Client: The target is an SDR family oxidoreductase from Enterobacteriaceae.

Target sequence: MQQQTSPAKVWFITGAARGIGLSLARQLLARGDTVAATSRTLTSLRQVFGDDNARLLALEVDLVNEVSVQKAINSTIAAFGHIDCVVNNAGYGQQGTIEALTDSELRRNFDVNVFAPLHVLRHALPHMRTRRSGHIFNVASIVGFQGGYAGWGSYVASKFALAGLTETLAAELAELNIRATVVYPGPCAPGSCRRRRWSWPSAQSLIIPKLRPRWTSI

Starting nanobody: QVQLQESGGGLVQPGGSLRLSCSASGSTSLIDNMGWYRQALGKQRELVANIVITWFTEYIDSVKGRFTISRDNAKNMVYLQMNSLKPEDTAVYFCNAIAADPRYGDAATEYWGQGTQVTVSS

In silico complex, binder last:
């Protein structure tokens, strides 16, 4: 039986019941890491992870409710002793032209895609600061580099905002031995990625064992 | 509500190929993940392949290099191209989809097809 030769890491992953967050959580668990997985409903998490994995903590979290987020961070620390990595992955796309979007639609899209990540950071960063260790991954999108997607303006804007906030956060955390990385998932054939702006590799590079540095080094 | 319908199963010799198809109908606009699971006689259902949107793919190790998942969103279809088939690949193959909950985009609902038999025998 081959044992992992480095310490297992504890991950806090939002939106882990579907999409890329689910795939990431599965891969981390498979390599022996520990995952606190969030979704708006516990049922969503139980459907995809089951009930009997000691290295998974399923957390029902309303990410736009900061008290709910605080409780989830505290539960993760209580269960696993610490948090090494945070992945702010939860989000959704609000469809609508700029002319047709209502104020409430836009604000809700920002509440989930921009402000909910800030709730997570506000409660996780004090813990990481005390430990002088941690890594934040904020999942944007290739649309967070480049506009021009008609009918997706709210989503596009929210992902630009998250990317900008993450870049500033990386500068603020540098002296604390805490890293912050923008992740840009999207289709990216070899040789077609925009090198001036970081982007996620193509879908065939699905495994993200080291969610880092090629997009932060430019 | 999403309904999933598989097709393309059958009997094949070792080393052969099959292409499974799954069509999705109903409220399909919120589907993020589509995939294939399999269940061999006397075993638990296991993930085979998953695709997020049309490009982010995931496979179990035993099928890497032999199976390819793909998705056509315009047709609401997911496919599993299965090459170099082995007797160990014999199972019922189930289409799976995971959709965002329209009330809570961060929550999900999982849907399953009825399954299609794949038998690899010499």
């Amino acid at each position: 039986m081959q044992q992992q030769t480095s310490p297992a890491k504890v991950w806090f992953i939002t939106g882990a019941a579907r999409g890329i967050g689910l795939s990431l959580a599965r891969q981390l668990l498979a390599r022996g890491d520990t995952v606190a997985a969030t979704s708006r409903t516990l049922t969503s998490l139980r459907q995809v992870f089951g009930d009997d994995n000691a290295r998974l903590l399923a957390l029902e979290v309303d990410l736009v409710n900061e008290v709910s987020v605080q409780k989830a961070i505290n539960s993760t620390i209580a269960a696993f002793g610490h948090i090494d990595c945070v992945v702010n992955n939860a989000g959704y796309g609000q469809q609508g032209t700029i002319e047709a979007l209502t104020d409430s639609e836009l604000r809700r899209n920002f509440d989930v895609n921009v402000f909910a990540p800030l709730h997570v950071l506000r409660h996780a960063l004090p813990h990481m600061r005390t430990r002088r260790s941690g890594h934040i991954f904020n999942v944007a999108s290739i649309v967070g580099f480049q506009g021009g997607y008609a009918g997706w303006g709210s989503y596009v804007a929210s992902k630009f905002a998250l990317a900008g906030l993450t870049e500033t956060l990386a500068a603020e955390l540098a002296e604390l031995n805490i890293r912050a990385t923008v992740v840009y998932p999207g289709p990216c054939a070899p040789g077609s990625c925009r090198r001036r702006r970081w982007s996620w590799p193509s879908a065939q590079s699905l495994i993200i064992p080291k969610l880092r540095p090629r997009w932060t080094s430019i | 509500q999403v309904q999933l319908q598989e097709s393309g199963g059958g009997l094949v010799q070792p080393g052969g190929s099959l292409r499974l198809s799954c069509s999705a109908s109903g409220s399909t606009s919120l589907i993020d993940n589509m995939g294939w699971y399999r269940q061999a006689l006397g075993k638990q259902r296991e993930l085979v392949a998953n695709i997020v949107i049309t490009w982010f793919t995931e496979y179990i190790d035993s099928v890497k290099g032999r199976f390819t998942i793909s998705r056509d969103n315009a047709k609401n279809m997911v496919y599993l191209q299965m090459n170099s088939l082995k007797p160990e690949d014999t199972a019922v193959y189930f289409c799976n989809a995971i959709a965002a909950d329209p009330r809570y985009g961060d929550a999900a609902t999982e849907y399953w097809g009825q399954g299609t038999q794949v038998t690899v025998s010499s």

Consultant: Every structure and outcome here is a computational prediction about the interface, not a measurement.

Client: Numbering each chain sequentially, what does the binder edit p.Tyr104Ser in CDR3 do?

Consultant: Predicted affinity is lower than for the starting design. Serine still rests against target Arg40, as tyrosine does, but the nanobody docks differently. A broad aromatic ring may support that arginine better than a short side chain can.

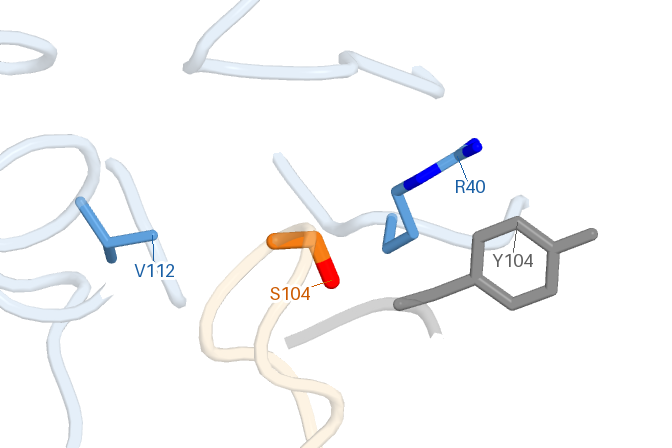
Edit p.Tyr104Ser near target Arg40 and Val112, with the old binder overlaid on the new pose; the old side chain is gray, the new one orange and target residues blue. Only one of the repeated predictions is pictured each time, with dashes for its possible hydrogen bonds; some don't hold up in repeat predictions, and the text doesn't count them.

Client: What about p.Tyr59Lys in CDR2?

Consultant: Predicted binding is sharply reduced, and no reliable docking arrangement emerges. Binder Tyr59 has no consistent contact with the target, so contacts don't explain the loss.

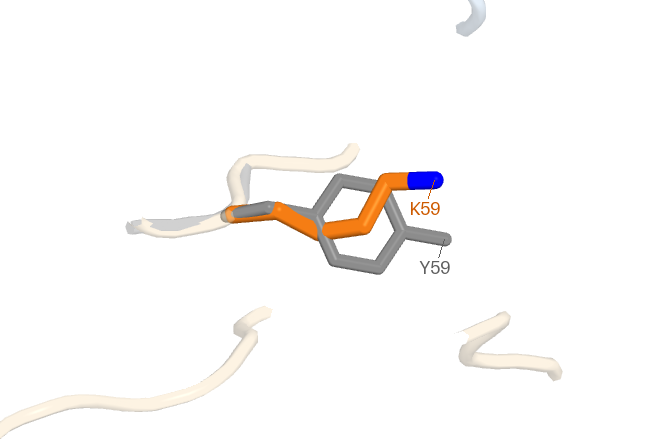
Edit p.Tyr59Lys overlaid on the earlier pose, with no target residue close enough to draw.

Client: How does p.Ala108Val in CDR3 fare?

Consultant: Predicted affinity is much lower. Alanine nestles against target Ala17 and Arg18, and its backbone hydrogen-bonds to target Ser44. With valine the placement is uncertain, perhaps because its branched side chain crowds this spot.

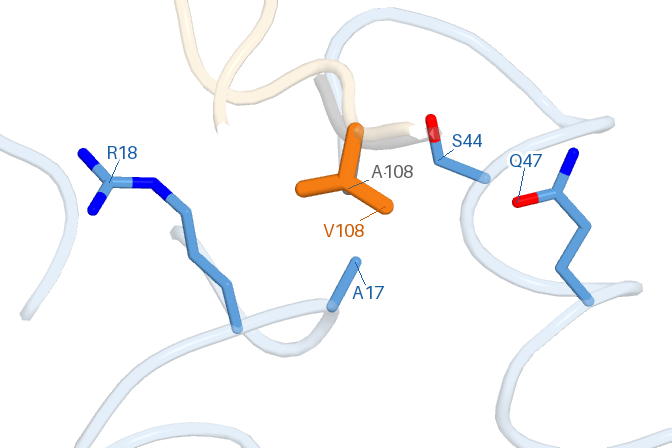
Edit p.Ala108Val beside target Ala17, Arg18, Ser44 and Gln47.

Client: And its neighbour, p.Thr109Pro?

Consultant: This variant has far lower predicted affinity. Threonine only grazes target Gln47, and the proline version has no dependable pose. Proline restricts the backbone and removes its amide hydrogen, which could distort CDR3.

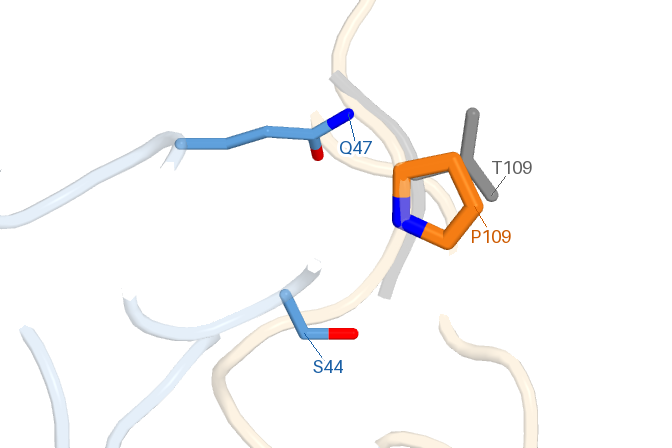
Edit p.Thr109Pro on the earlier pose, near target Ser44 and Gln47.

Client: What happens with p.Asp32Gly in CDR1, plus p.Tyr104Trp and p.Asp106Leu in CDR3?

Consultant: Predicted binding is greatly reduced. In the running best, binder Asp32 forms a salt bridge with target Arg18, and binder Tyr104 lies against target Arg40. Binder Asp106 hydrogen-bonds to the target's Ser39 and Arg40 backbone, and touches its Ala90. The variant cannot be placed reliably. Removing acids near arginines is plausibly costly, but the edits' effects can't be separated.

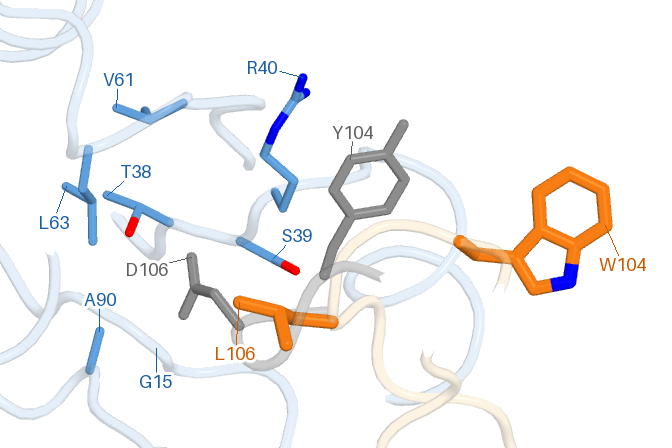
Edits p.Asp106Leu and p.Tyr104Trp on the earlier pose, near target Ser39, Arg40 and Ala90.

Client: What does p.Ala107Asn in CDR3 do?

Consultant: It gives much lower predicted affinity, with no trustworthy pose. Alanine lightly brushes target Arg18, Ser39, Arg40, Thr41 and Ser44, so there may be too little room for asparagine.

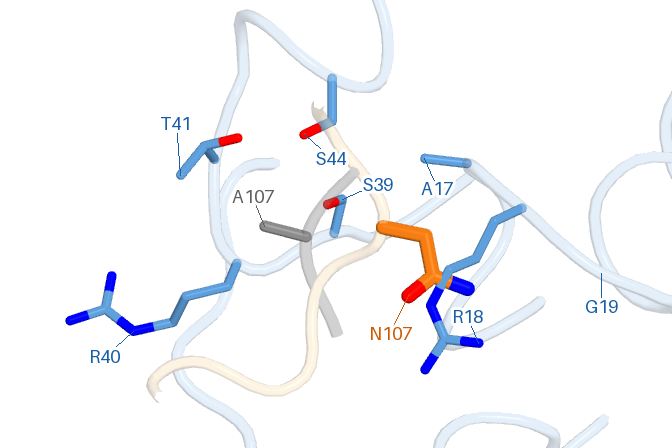
Edit p.Ala107Asn on the earlier pose, among target Arg18, Ser39, Arg40, Thr41 and Ser44.

Client: How about p.Trp55Met in CDR2, with p.Ala107Gln and p.Glu110Ser in CDR3?

Consultant: Predicted binding is strongly reduced. Binder Trp55 covers target Ile20 and the Pro185, Gly186 and Pro187 loop, a surface suited to a flat, largely nonpolar ring. Binder Glu110 touches target Gln47 and makes a backbone hydrogen bond to it. The new contacts are uncertain; losing the ring or enlarging binder position 107 could each contribute.

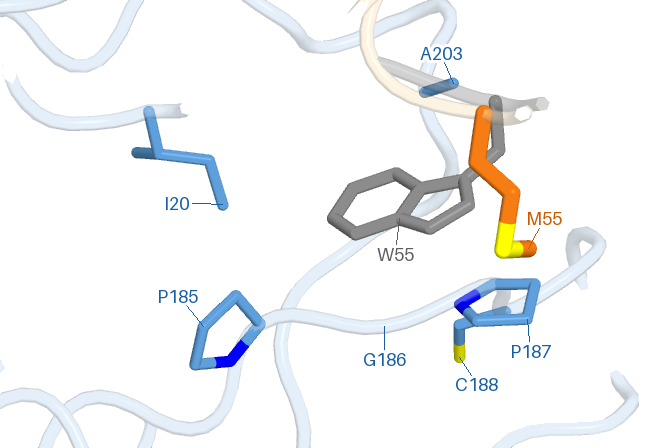
Edit p.Trp55Met on the earlier pose, beside target Ile20, Pro185, Gly186 and Pro187.

Client: And p.Thr54Gly, p.Trp55Phe and p.Glu58Asp, all in CDR2?

Consultant: Predicted affinity is lower, and the binder sits differently. Its Phe55 meets target Tyr149 and Trp152 instead of the tryptophan's patch. Binder Gly54 skims that Trp152, whereas threonine has no stable partner. Binder Glu58 hydrogen-bonds to target Ser23 and pairs with target Arg26, but aspartate keeps neither contact. Shorter side chains may fail to reach the original partners, though no edit is isolated.

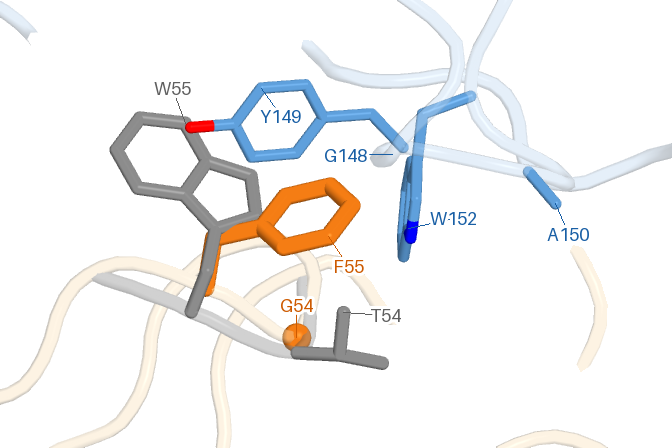
Edits p.Trp55Phe and p.Thr54Gly near target Tyr149 and Trp152, with the old binder overlaid on the new pose.

Client: What comes of p.Val52Thr in CDR2?

Consultant: Predicted affinity is far lower, so the starting design remains the running best. Valine sits against target Gly19 and Ile20, while threonine leaves the docking unresolved. The two are similar in shape, which suggests that a hydroxyl is unwelcome at this nonpolar contact.

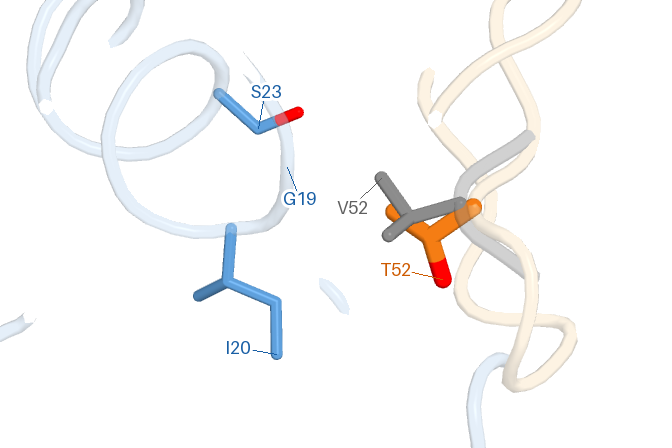
Edit p.Val52Thr on the earlier pose, near target Gly19, Ile20 and Ser23.

Client: What about p.Gly105Pro in CDR3?

Consultant: Predicted binding is improved, and this variant becomes the running best. Proline keeps the backbone hydrogen bond to target Arg18 and adds contact with target Tyr92. Binder Asp106 gains a backbone-to-backbone hydrogen bond with target Arg40, although binder Glu58 loses its salt bridge to target Arg26. The proline ring may both supply nonpolar surface and steady the loop.

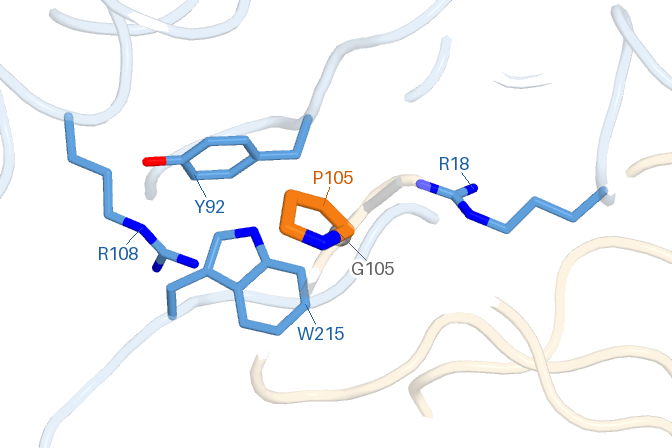
Edit p.Gly105Pro with target Arg18, Tyr92, Arg108 and Trp215.

Client: How do p.Leu30Ile and p.Asp32His in CDR1 fare with p.Pro102Ser in CDR3?

Consultant: Against the new running best, predicted binding is greatly reduced, with no credible placement. Binder Leu30 and Pro102 lack persistent target contacts, while its Asp32 pairs with target Arg18. Losing that negative charge is a plausible cause, but the other edits could alter loop shape.

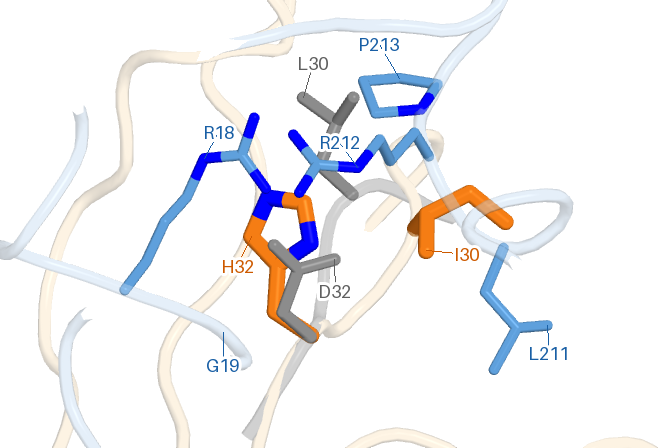
Edits p.Asp32His and p.Leu30Ile on the earlier pose, near target Arg18, Gly19 and Arg212.

Client: And p.Ala108Gly, p.Thr109Ile and p.Glu110Ala in CDR3?

Consultant: Predicted affinity is higher, and all three join Pro105 in the running best. Binder Gly108 gives up alanine's snug fit against target Ala17 and Arg18 and its bond to target Ser44. Binder Ile109 only brushes target Gln47, as threonine does. Binder Ala110 keeps both the contact and the backbone bond to that glutamine, so neither requires glutamate.

The pose also shifts. Target Arg26 gains contact with binder framework Leu47 and regains its salt bridge with binder Glu58, while binder Tyr104 reaches target Thr41. In exchange, binder Asn33 loses its packing against target Gly19, and hydrogen bonds disappear between binder Glu58 and target Gln27 and between the backbones of binder Asp106 and target Arg40. The benefit may come from this resettling, with no single edit earning the credit.

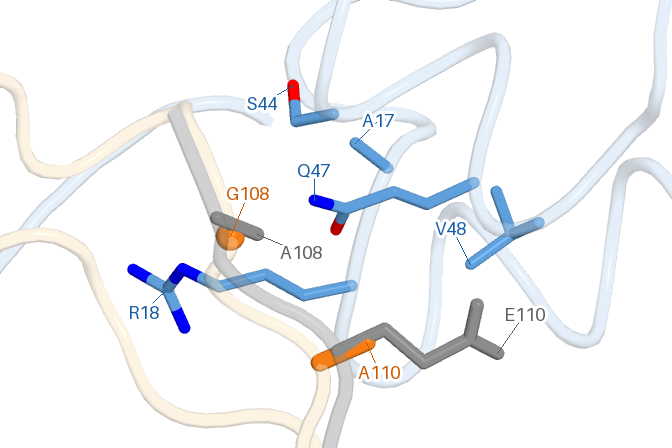
Edits p.Ala108Gly and p.Glu110Ala near target Ala17, Arg18, Ser44 and Gln47.

Client: What about p.Phe56Leu in CDR2, with p.Arg103His and p.Gly108Asn in CDR3?

Consultant: Predicted affinity is much lower. Binder position 56 trades target Ser23 for Ile20 and Trp198, and position 103 stays in glancing contact with target Arg108. Binder Asn108 adds hydrogen bonds to target Ala17 and Ser44. However, binder Asn50 loses its bond to target Ser23, and binder Trp55 and Tyr104 lose their packing against target Ile20 and Thr41, respectively. Those losses may outweigh the gains.

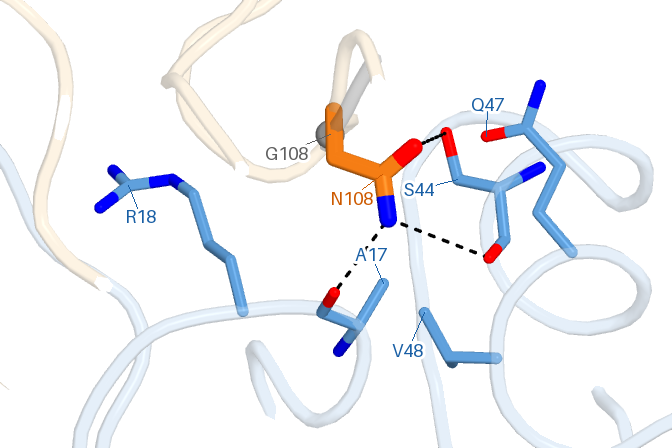
Edit p.Gly108Asn within the combined variant, near target Ala17, Arg18 and Ser44.

Client: What does p.Gly108Asn do alone?

Consultant: Predicted binding is reduced, though less severely. Where glycine makes only faint contact, asparagine again bonds to target Ala17 and Ser44, but binder Ala110 loses its backbone bond to target Gln47. Extra bulk may displace the neighbouring backbone, so new hydrogen bonds need not help. The combined variant's larger drop probably involves one or both of its other edits.

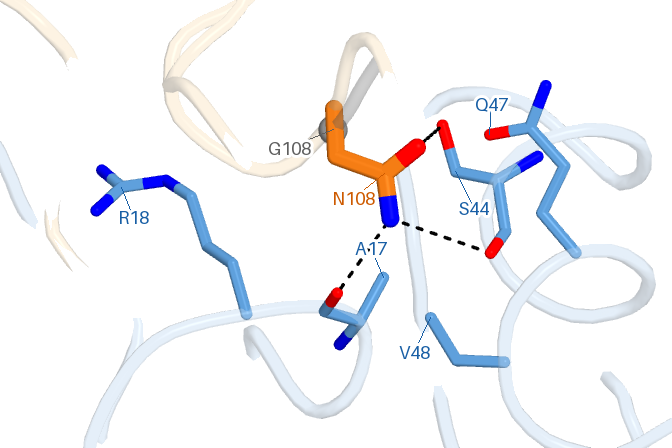
Edit p.Gly108Asn alone, near target Ala17, Ser44 and Gln47.

Client: And p.Asp106Leu alone?

Consultant: Predicted affinity is far lower, and the binding geometry is uncertain. Aspartate lies against target Arg40, with a backbone bond to target Ser39. Leucine could in principle keep that bond, so the loss suggests that a compact, acidic side chain matters beside the arginine.

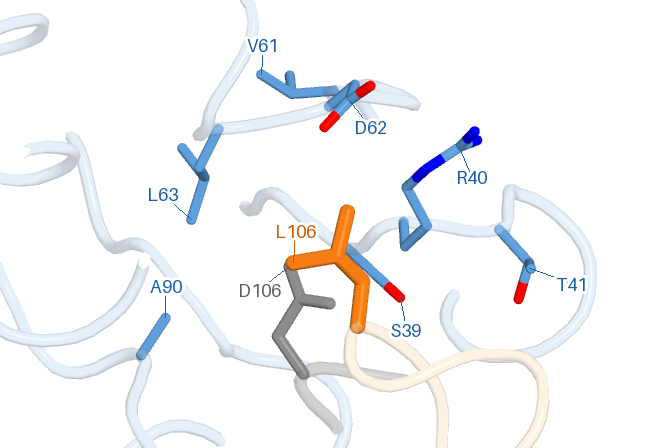
Edit p.Asp106Leu on the earlier pose, near target Ser39, Arg40 and Ala90.

Client: Which design is best overall?

Consultant: The one carrying p.Gly105Pro, p.Ala108Gly, p.Thr109Ile and p.Glu110Ala. Its predicted affinity is much higher than the starting design's, and its interface is modelled with confidence.

Final sequence: QVQLQESGGGLVQPGGSLRLSCSASGSTSLIDNMGWYRQALGKQRELVANIVITWFTEYIDSVKGRFTISRDNAKNMVYLQMNSLKPEDTAVYFCNAIAADPRYPDAGIAYWGQGTQVTVSS

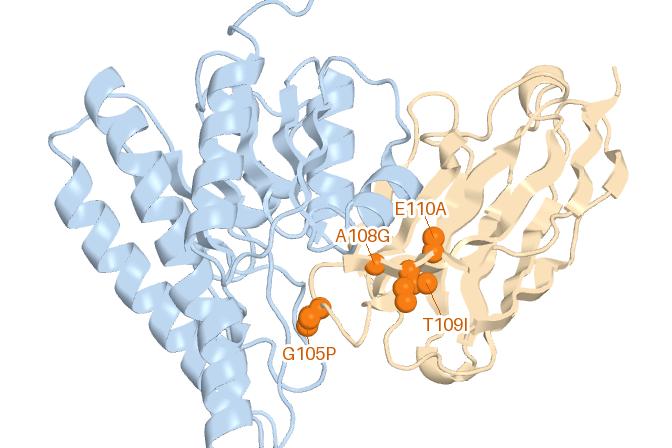
The whole final complex, with the target pale blue, the binder pale orange and side chains that differ from the start as orange spheres.

Client: What does this target want from a binder?

Consultant: The predictions favor acidic binder residues at 32, 58 and 106, facing target Arg18, Arg26 and Arg40, respectively. They favor nonpolar Val52 against target Gly19, broad rings at Trp55 and Tyr104, and Pro105 against target Tyr92. Binder Asn33, Tyr37 and Asn50 supply supporting hydrogen bonds, though no variant edits them. Binder position 108 does best small, and alanine suffices for the backbone bond at 110, but Gly108, Ile109 and Ala110 are supported only as a set.

On the binder, the predictions argue against bulk at 107 or 108, a hydroxyl at 52, serine at 104 and leucine at 106. They also disfavor lysine at 59 and proline at 109, even though those positions make little or no contact with the target.